The target is a bacterial protein that folds into a four-helix bundle. The binding site lies across its helices: a largely nonpolar patch that includes C31, I32, V93 and W100, together with the polar residues N39, Q89 and H92 and the start of the chain.

Target sequence: MYKLYWNQHQHLPKAFRFTTGEQILNELTKCIRYSVQANLYGKSPEGILRALDLLLELSALLETVQSLLMLAWELKFLPHGALVTLTEQLGHVSRQATGWRKWFQGKALEVNLPVSSPSGCA

Starting sequence of the 87-residue minibinder: SKRAEKLAEKAEELLEKFLKENGEDVEVEAEAEEDDDGNIVMTFGSDDDGDLAMQALFLLGMLLPPDFTEESLKEALKEVAEILKNV

In silico complex, binder last:
């Protein structure tokens, strides 16, 4: 996702690249940071609930990236084909984050911790 | 396509080797789909509940290059390993 976006980032108009483009990079960097923090907190039973909250926030960051990519396309700065490719990879990464969060939900139930997120998937 | 399937099989091998070297013996499933423009989109899954596996798969998805080759996959896994070391 990050490198796919970086390939397009270099083609954005300068004024947009240094504002919204940098925000997209910052949000993607936060996704990486939150994944690292979720792993660290998830190593102990005491940290599992915080790991779940971090992965929920990570999913929200990915939704923000989607919205900013849509904005770039609406402003004619991102080609339609590039939006499609980036949206597809973003979808795959989002599904991986959801699967990882469900794994922590299962682990939290294994150690009898209260899970804060609504479970629509049994 | 056969190119996408071969890349997915190679990705599984490299990921399983990486995870085994880092203490997780898990099976990795990779699926590659070629879109209408000829781009390869790759997704990863694991049959085990290993935390390192889930993080590595997520980070690999974040760091996959637009030109998906065996060499670029190896480079992306090296970057994933650097991130995991610096935690």
């Amino acid at each position: 996702m990050y490198k796919l976006y970086w390939n397009q980032h270099q083609h954005l108009p300068k004024a947009f690249r240094f504002t919204t483009g940098e925000q997209i990079l910052n949000e993607l960097t936060k996704c990486i940071r939150y994944s690292v923090q979720a792993n660290l907190y998830g190593k102990s039973p005491e940290g599992i609930l915080r790991a779940l909250d971090l992965l929920l926030e990570l999913s929200a960051l990915l939704e923000t990236v989607q919205s900013l990519l849509m904005l770039a396309w609406e402003l004619k700065f991102l080609p339609h084909g590039a939006l499609v490719t980036l949206t597809e990879q973003l979808g795959h990464v989002s599904r991986q984050a959801t699967g990882w969060r469900k794994w922590f939900q299962g682990k939290a139930l294994e150690v009898n911790l209260p899970v804060s997120s609504p479970s629509g998937c049994a | 396509s056969k190119r996408a399937e071969k890349l997915a099989e190679k990705a599984e091998e490299l990921l399983e080797k990486f995870l085994k070297e880092n203490g997780e013996d898990v099976e990795v499933e990779a699926e590659a789909e070629e879109d209408d423009d000829g781009n390869i989109v790759m997704t990863f899954g694991s049959d085990d509940d290993g935390d390192l596996a889930m993080q590595a798969l997520f980070l690999l998805g974040m760091l996959l290059p637009p030109d998906f080759t065996e060499e670029s996959l190896k480079e992306a896994l090296k970057e994933v390993a650097e991130i995991l070391k610096n935690v």

The binder meets this site mainly through its second helix, with further contacts from two strands, its loops and its third helix. All structures and binding effects here are computed, and only experiment could confirm them. Each variant is compared with the reference, the best design up to that point, and its mutations are carried forward only if it improves on that design.

## F58L

Binding is evaluated for F58L, which is predicted to hurt it. In the reference, F58 on the binder's second helix rests against target C31, S35, L58, V93, A97 and W100. The variant has no reliable pose, so its contacts cannot be read, but leucine is probably too small to replace a ring that spans so much of the site.

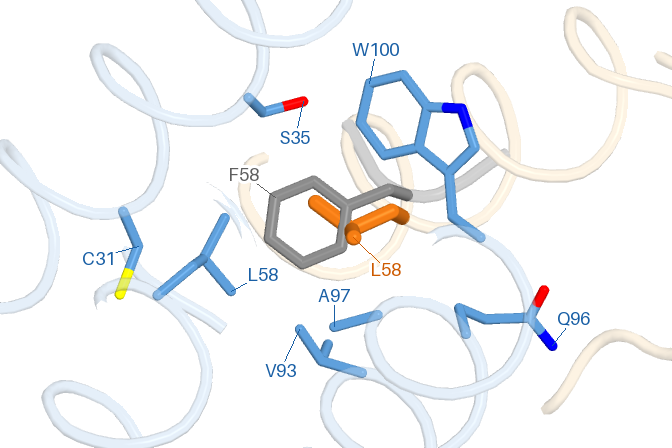
F58L near target C31, V93 and W100, with the old side chain gray, the new one orange and target residues blue. The close-ups each come from a single predicted structure, whose polar contacts are dashed; a bond that most other predictions lack is treated as absent in the text.

## V87A

Relative to the reference, V87A makes the predicted interaction neither stronger nor weaker. Valine, the binder's last residue, lies against target V36, whereas alanine only grazes V36, L40 and K43. The valine's nonpolar contact evidently adds little, and the reference stands.

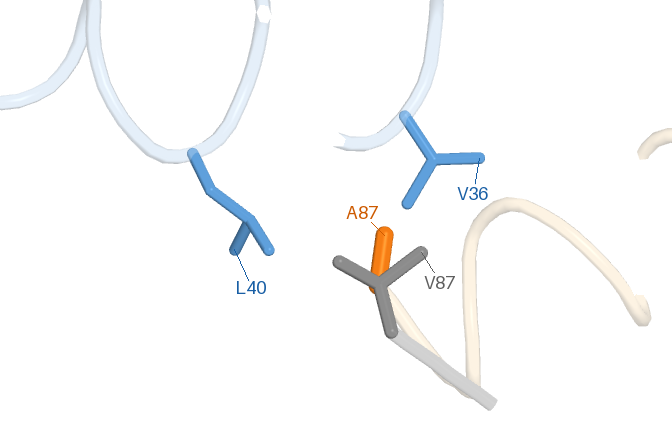
V87A beside target V36 and L40.

## A81G+V87Q

For the binder carrying A81G+V87Q, association is predicted to be favored over the reference, and both mutations are carried forward. Position 81, in the third helix, has no lasting target contact as either residue. At 87, glutamine trades the contact with target V36 for packing and a hydrogen bond with target N39. Pairing two amides is a plausible source of the gain, although neither mutation is tested alone.

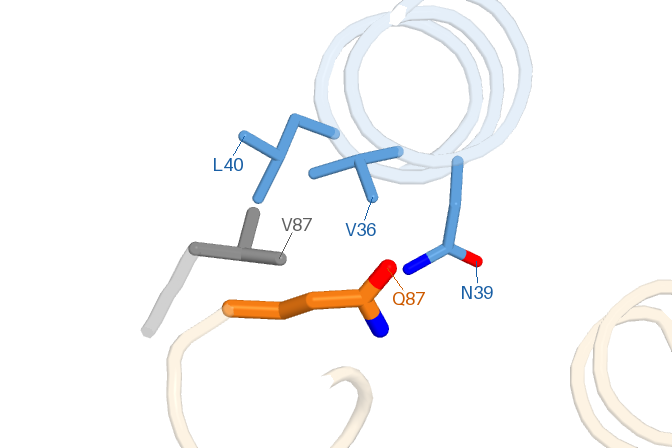
V87Q with target V36, N39 and L40.

## F44P

The computed outcome of F44P is negative for binding. F44, in the binder's second strand, only brushes target Q96. The variant binds in a different pose, with proline against target W100 and W103 and its backbone hydrogen-bonded to W103. Proline lacks a backbone NH and fits poorly within a strand, so these contacts may reflect a distorted binder settling into a less favorable position.

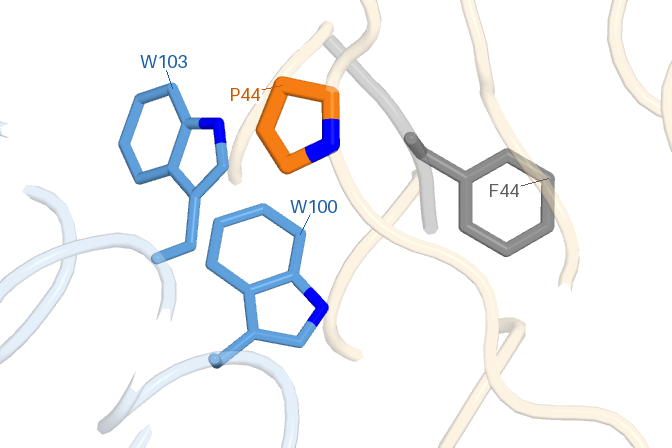
F44P with target W100 and W103, the old binder laid onto the new pose.

## E79W

Swapping in E79W is expected to leave a weaker binder. E79, on the third helix, forms a salt bridge with target K3, while tryptophan finds no consistent partner on the target. The likely cost is a charge pair given up with nothing in return.

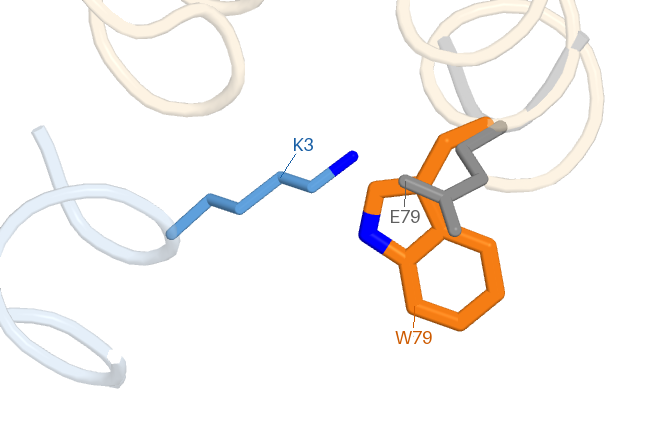
E79W near target K3.

## D49G

Evaluation of D49G predicts that it helps binding, and the variant becomes the reference. In the loop before the second helix, D49 hydrogen-bonds to target W103 through its backbone, whereas glycine makes only glancing contact. Binder Q87 gains packing with target V36, and binder M54 loses it with W103. These changes do not clearly explain the gain, though glycine may relax the loop or remove an unhelpful charge beside the aromatic ring.

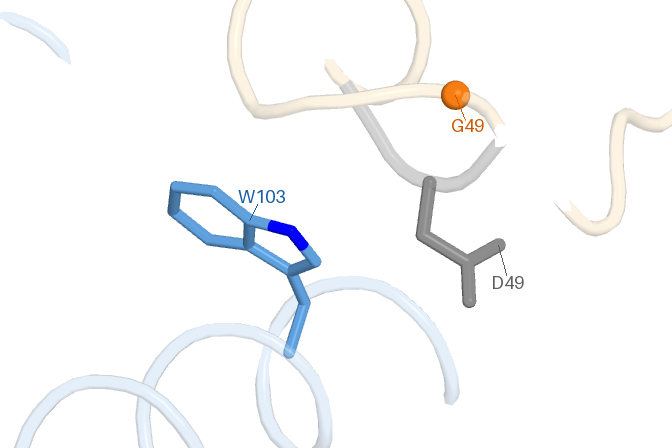
D49G beside target W103.

## L57M

Compared with the reference, L57M makes the modelled interaction stronger, and it is kept. L57, in the second helix, has a backbone hydrogen bond to target Q96, which methionine merely skims. The gains appear in the binder's second strand, where V41 now contacts target E88 and Q89 and the backbone of M42 hydrogen-bonds to Q89. The flexible, unbranched methionine may let that strand settle closer to the target.

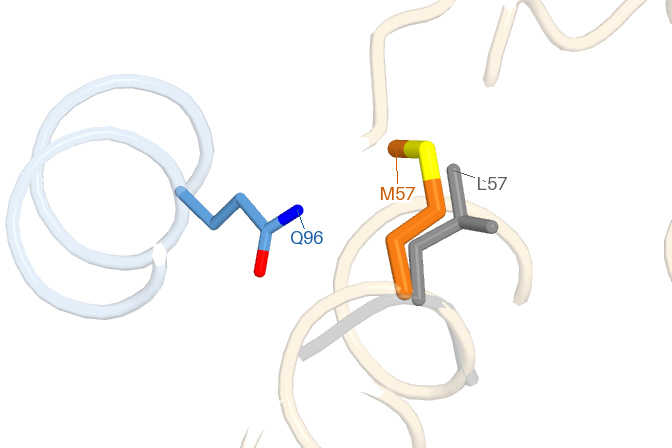
L57M beside target Q96.

## F44E

With F44E, predicted association is strongly disfavored relative to the reference. The backbone of F44 by now hydrogen-bonds to target Q96, but no dependable pose emerges for the variant. Glutamate could in principle make the same backbone bond, which points to a role for the side chain. Together with the proline result, this suggests that phenylalanine helps hold the strand in its binding shape.

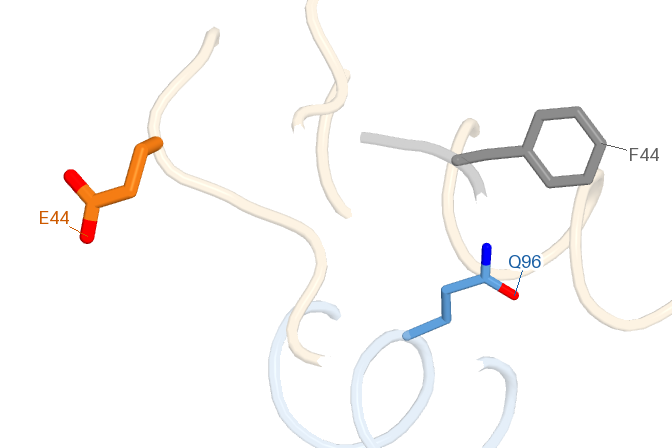
F44E near target Q96, the variant laid onto the earlier design's pose.

## F58L in a new background

Computed against the present reference, F58L is negative for binding. This time the pose can be read. Phenylalanine contacts target C31, S35, L58, V93 and A97, while leucine keeps target L58 and A97, adds Q96 and gives up the rest. Binder M62 picks up the contact with C31, but that apparently does not make up for the ring's broad coverage.

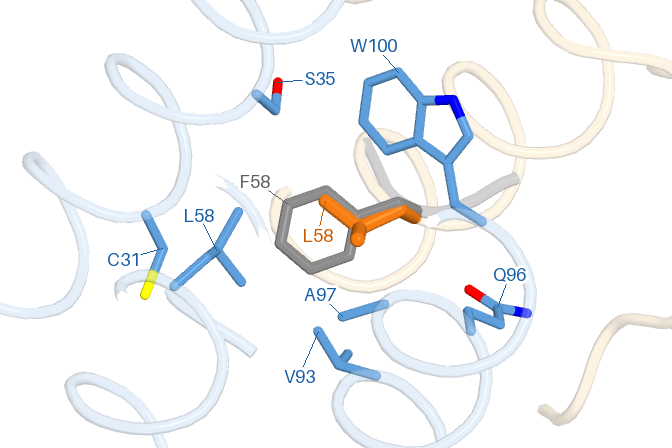
F58L among target C31, S35, L58, V93, Q96 and A97.

## M57N+L63A

Introducing M57N+L63A is expected to leave a much weaker binder. Both residues lie in the second helix and touch the target only lightly, M57 at Q96 and L63 at M1, K3 and I32. The variant cannot be placed with confidence. Losing two large nonpolar side chains may undermine the binder's own packing, and asparagine is poorly suited to helices, but the two effects cannot be separated.

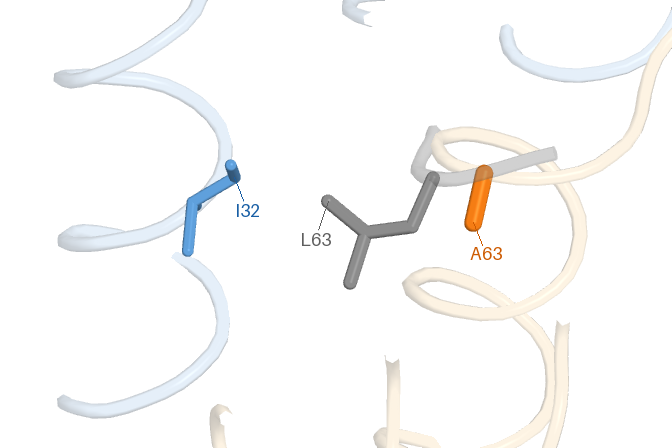
L63A near target I32.

## T43G

When T43G is evaluated, it is predicted to help binding, and it joins the reference. Threonine, in the second strand, presses against target H92, whereas glycine only just reaches H92 and Q96. Elsewhere, binder E33 gains a hydrogen bond to H92 and the backbone of M57 gains one to Q96. Removing the branched side chain seems to make room for these polar contacts.

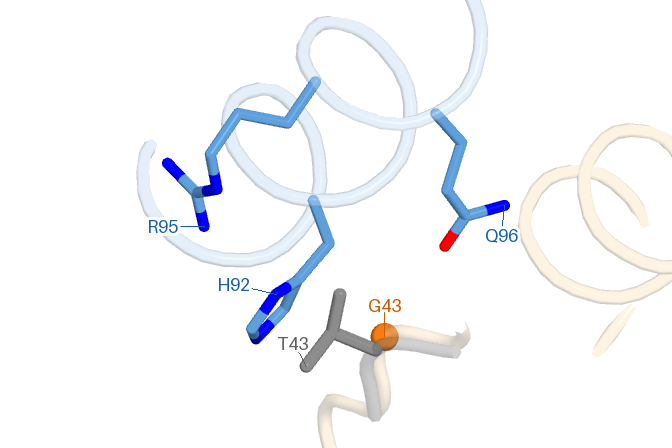
T43G near target H92, R95 and Q96.

## D51E

Relative to the reference, D51E leaves the predicted interaction about as strong as before, and it is not adopted. D51, early in the second helix, hydrogen-bonds to target W100 and lies against W103. The longer glutamate loses that bond but packs with target N39, W103 and F104. Wider contact may offset the lost bond, while the negative charge remains.

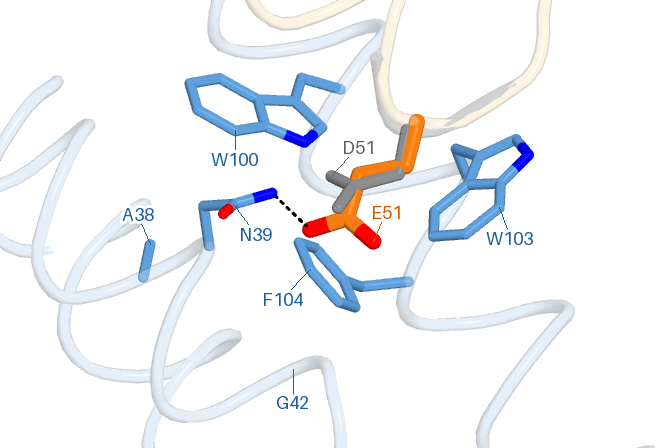
D51E among target N39, W100, W103 and F104.

## V41E+G61H

For the binder carrying V41E+G61H, modelled association is heavily disfavored. V41, in the second strand, sits against target T85, E88, Q89 and H92. Glutamate there hydrogen-bonds to H92 but brings its negative charge close to E88. In the second helix, histidine keeps the backbone bonds of G61 to target M1 and Q89, adds a further bond to Q89 and presses on H92, V93 and Q96.

Binder M57 gains packing with Q96 but loses its backbone bond there, F44 stops packing on Q96, and E33 loses its bond to H92. Charge repulsion and crowding are both plausible causes, and either could outweigh the new contacts.

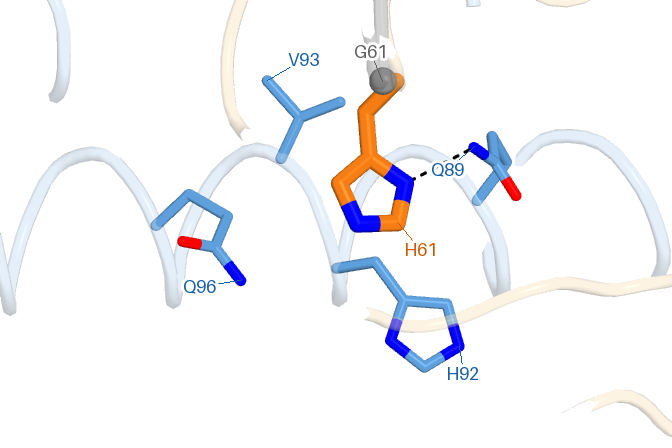
G61H with target Q89, H92, V93 and Q96.

## D51N

The computed result for D51N is positive for binding, making it the new reference. Asparagine retains the aspartate's hydrogen bond to target W100 and its contact with W103. It adds bonds to the side chain and backbone of target N39 and packs with N39 and F104, although binder P66 loses contact with target L4. A neutral amide can both donate and accept hydrogen bonds, which probably suits this partly aromatic site better than either acid does.

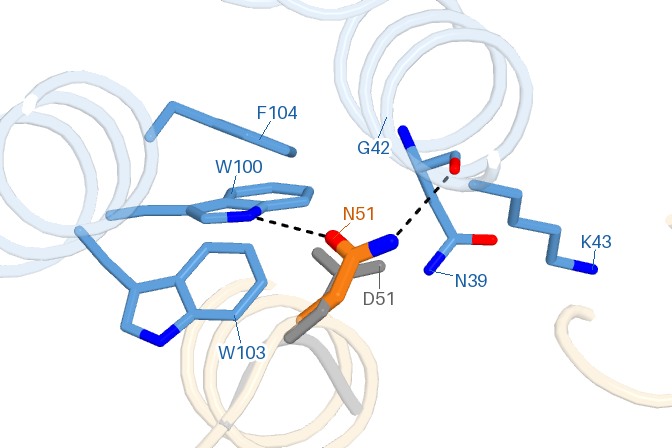
D51N among target N39, W100, W103 and F104.

## N51W

Swapping in N51W is predicted to leave a far weaker binder. Tryptophan lies against target N39, K43 and W103 but makes none of the asparagine's hydrogen bonds to N39 and W100. Binder Q87 gains packing with target N39, while L59 loses it with target I32. The bulky ring appears both to forfeit the polar network and to disturb the seating of the helix.

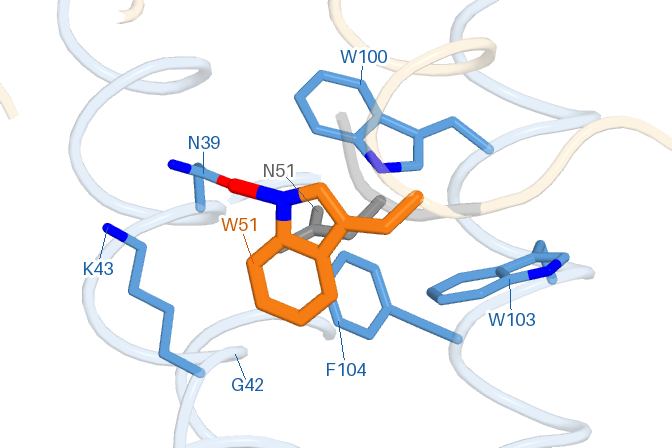
N51W among target N39, K43, W100 and W103.

## Q55A

Binding is evaluated for Q55A, which is predicted neither to help nor to hurt, so glutamine stays. Q55, in the second helix, hydrogen-bonds to target N39 and packs with N39 and W100. Alanine keeps the packing without the bond, while binder N51 gains contact with target G42 and binder L84 with N39. The bond seems dispensable here, perhaps because neighboring residues already engage N39.

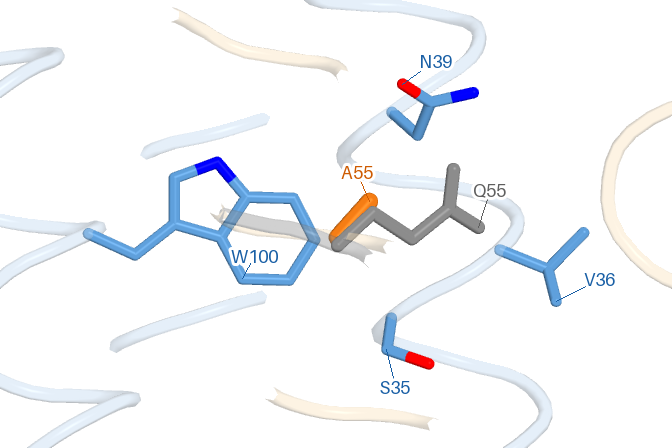
Q55A with target S35, V36, N39 and W100.

## N39D

Against the reference, N39D on the binder makes the computed interaction neither stronger nor weaker, and it is not retained. This second-strand asparagine scarcely meets target T85, and aspartate has no persistent target contact. Binder P66 regains its contact with target L4. The position appears too peripheral for the added charge to matter.

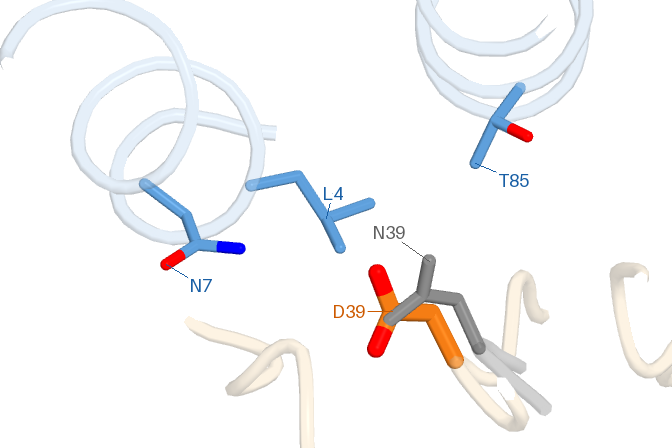
Binder N39D near target L4, N7 and T85.

## F58Y+Q87F

With F58Y+Q87F, association is predicted to be disfavored relative to the reference. Tyrosine preserves the packing of F58 and adds a hydrogen bond to the backbone of target C31. At 87, phenylalanine keeps contact with target V36 and L40 but exchanges the glutamine's bond to target N39 for a backbone bond to K43. Binder N39 gains contact with target L4, while V41 loses target H92 and L59 loses I32. The hydroxyl may crowd a snug pocket, or the bond to N39 may be missed, and the pair does not reveal which.

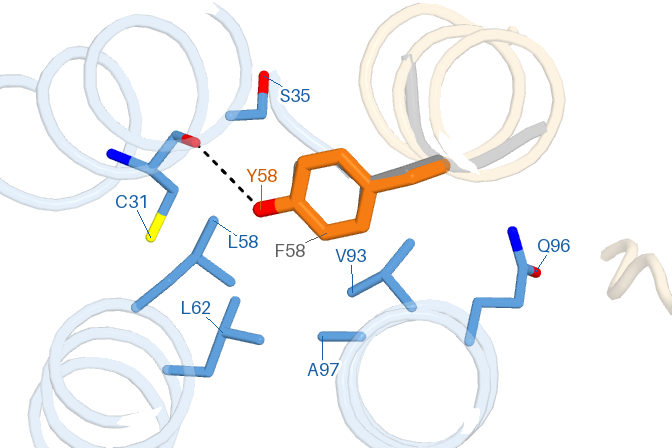
F58Y among target C31, S35, L58, L62, V93 and A97.

## The resulting design

The best design overall carries T43G+D49G+D51N+L57M+A81G+V87Q. It is predicted to bind far better than the starting design, with a confidently modelled interface.

Final sequence: SKRAEKLAEKAEELLEKFLKENGEDVEVEAEAEEDDDGNIVMGFGSDDGGNLAMQAMFLLGMLLPPDFTEESLKEALKEVGEILKNQ

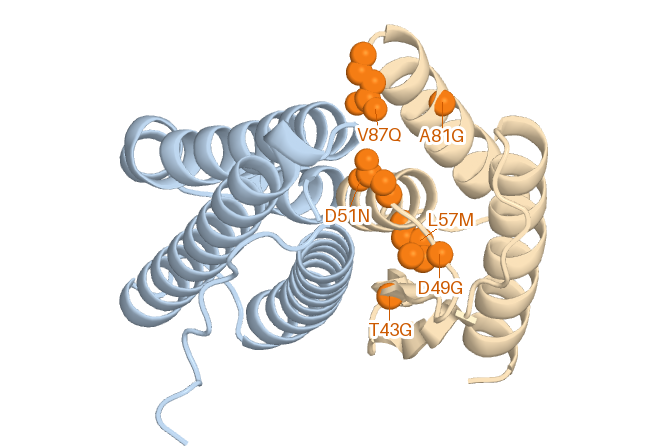
The final complex, with the target pale blue, the binder pale orange and the side chains that differ from the start as orange spheres.

The predictions favor a nonpolar center on the binder's second helix. Phenylalanine at 58 covers the patch around target C31, V93 and W100 better than leucine, and it is flanked by binder M54, L59 and M62. Beside it, a compact neutral amide at 51 bridges target N39 and W100, doing better than an acid and much better than tryptophan. An acid at 79 pairs with target K3. Glutamine at 87 also reaches target N39, though it is favored only in combination with A81G.

Along the target helix bearing Q89, H92 and Q96, the predictions favor a close approach that allows backbone hydrogen bonds, with glycine at 43, phenylalanine at 44 and methionine at 57. Glycine is also preferred to aspartate at 49, next to target W103, while binder positions 39 and 55 tolerate the changes tried. Proline or glutamate at 44 is best avoided. So, on the evidence of paired mutations only, are an acid at 41 facing target E88 with added bulk at 61, the loss of the large nonpolar side chains at 57 and 63, and tyrosine at 58 with phenylalanine at 87.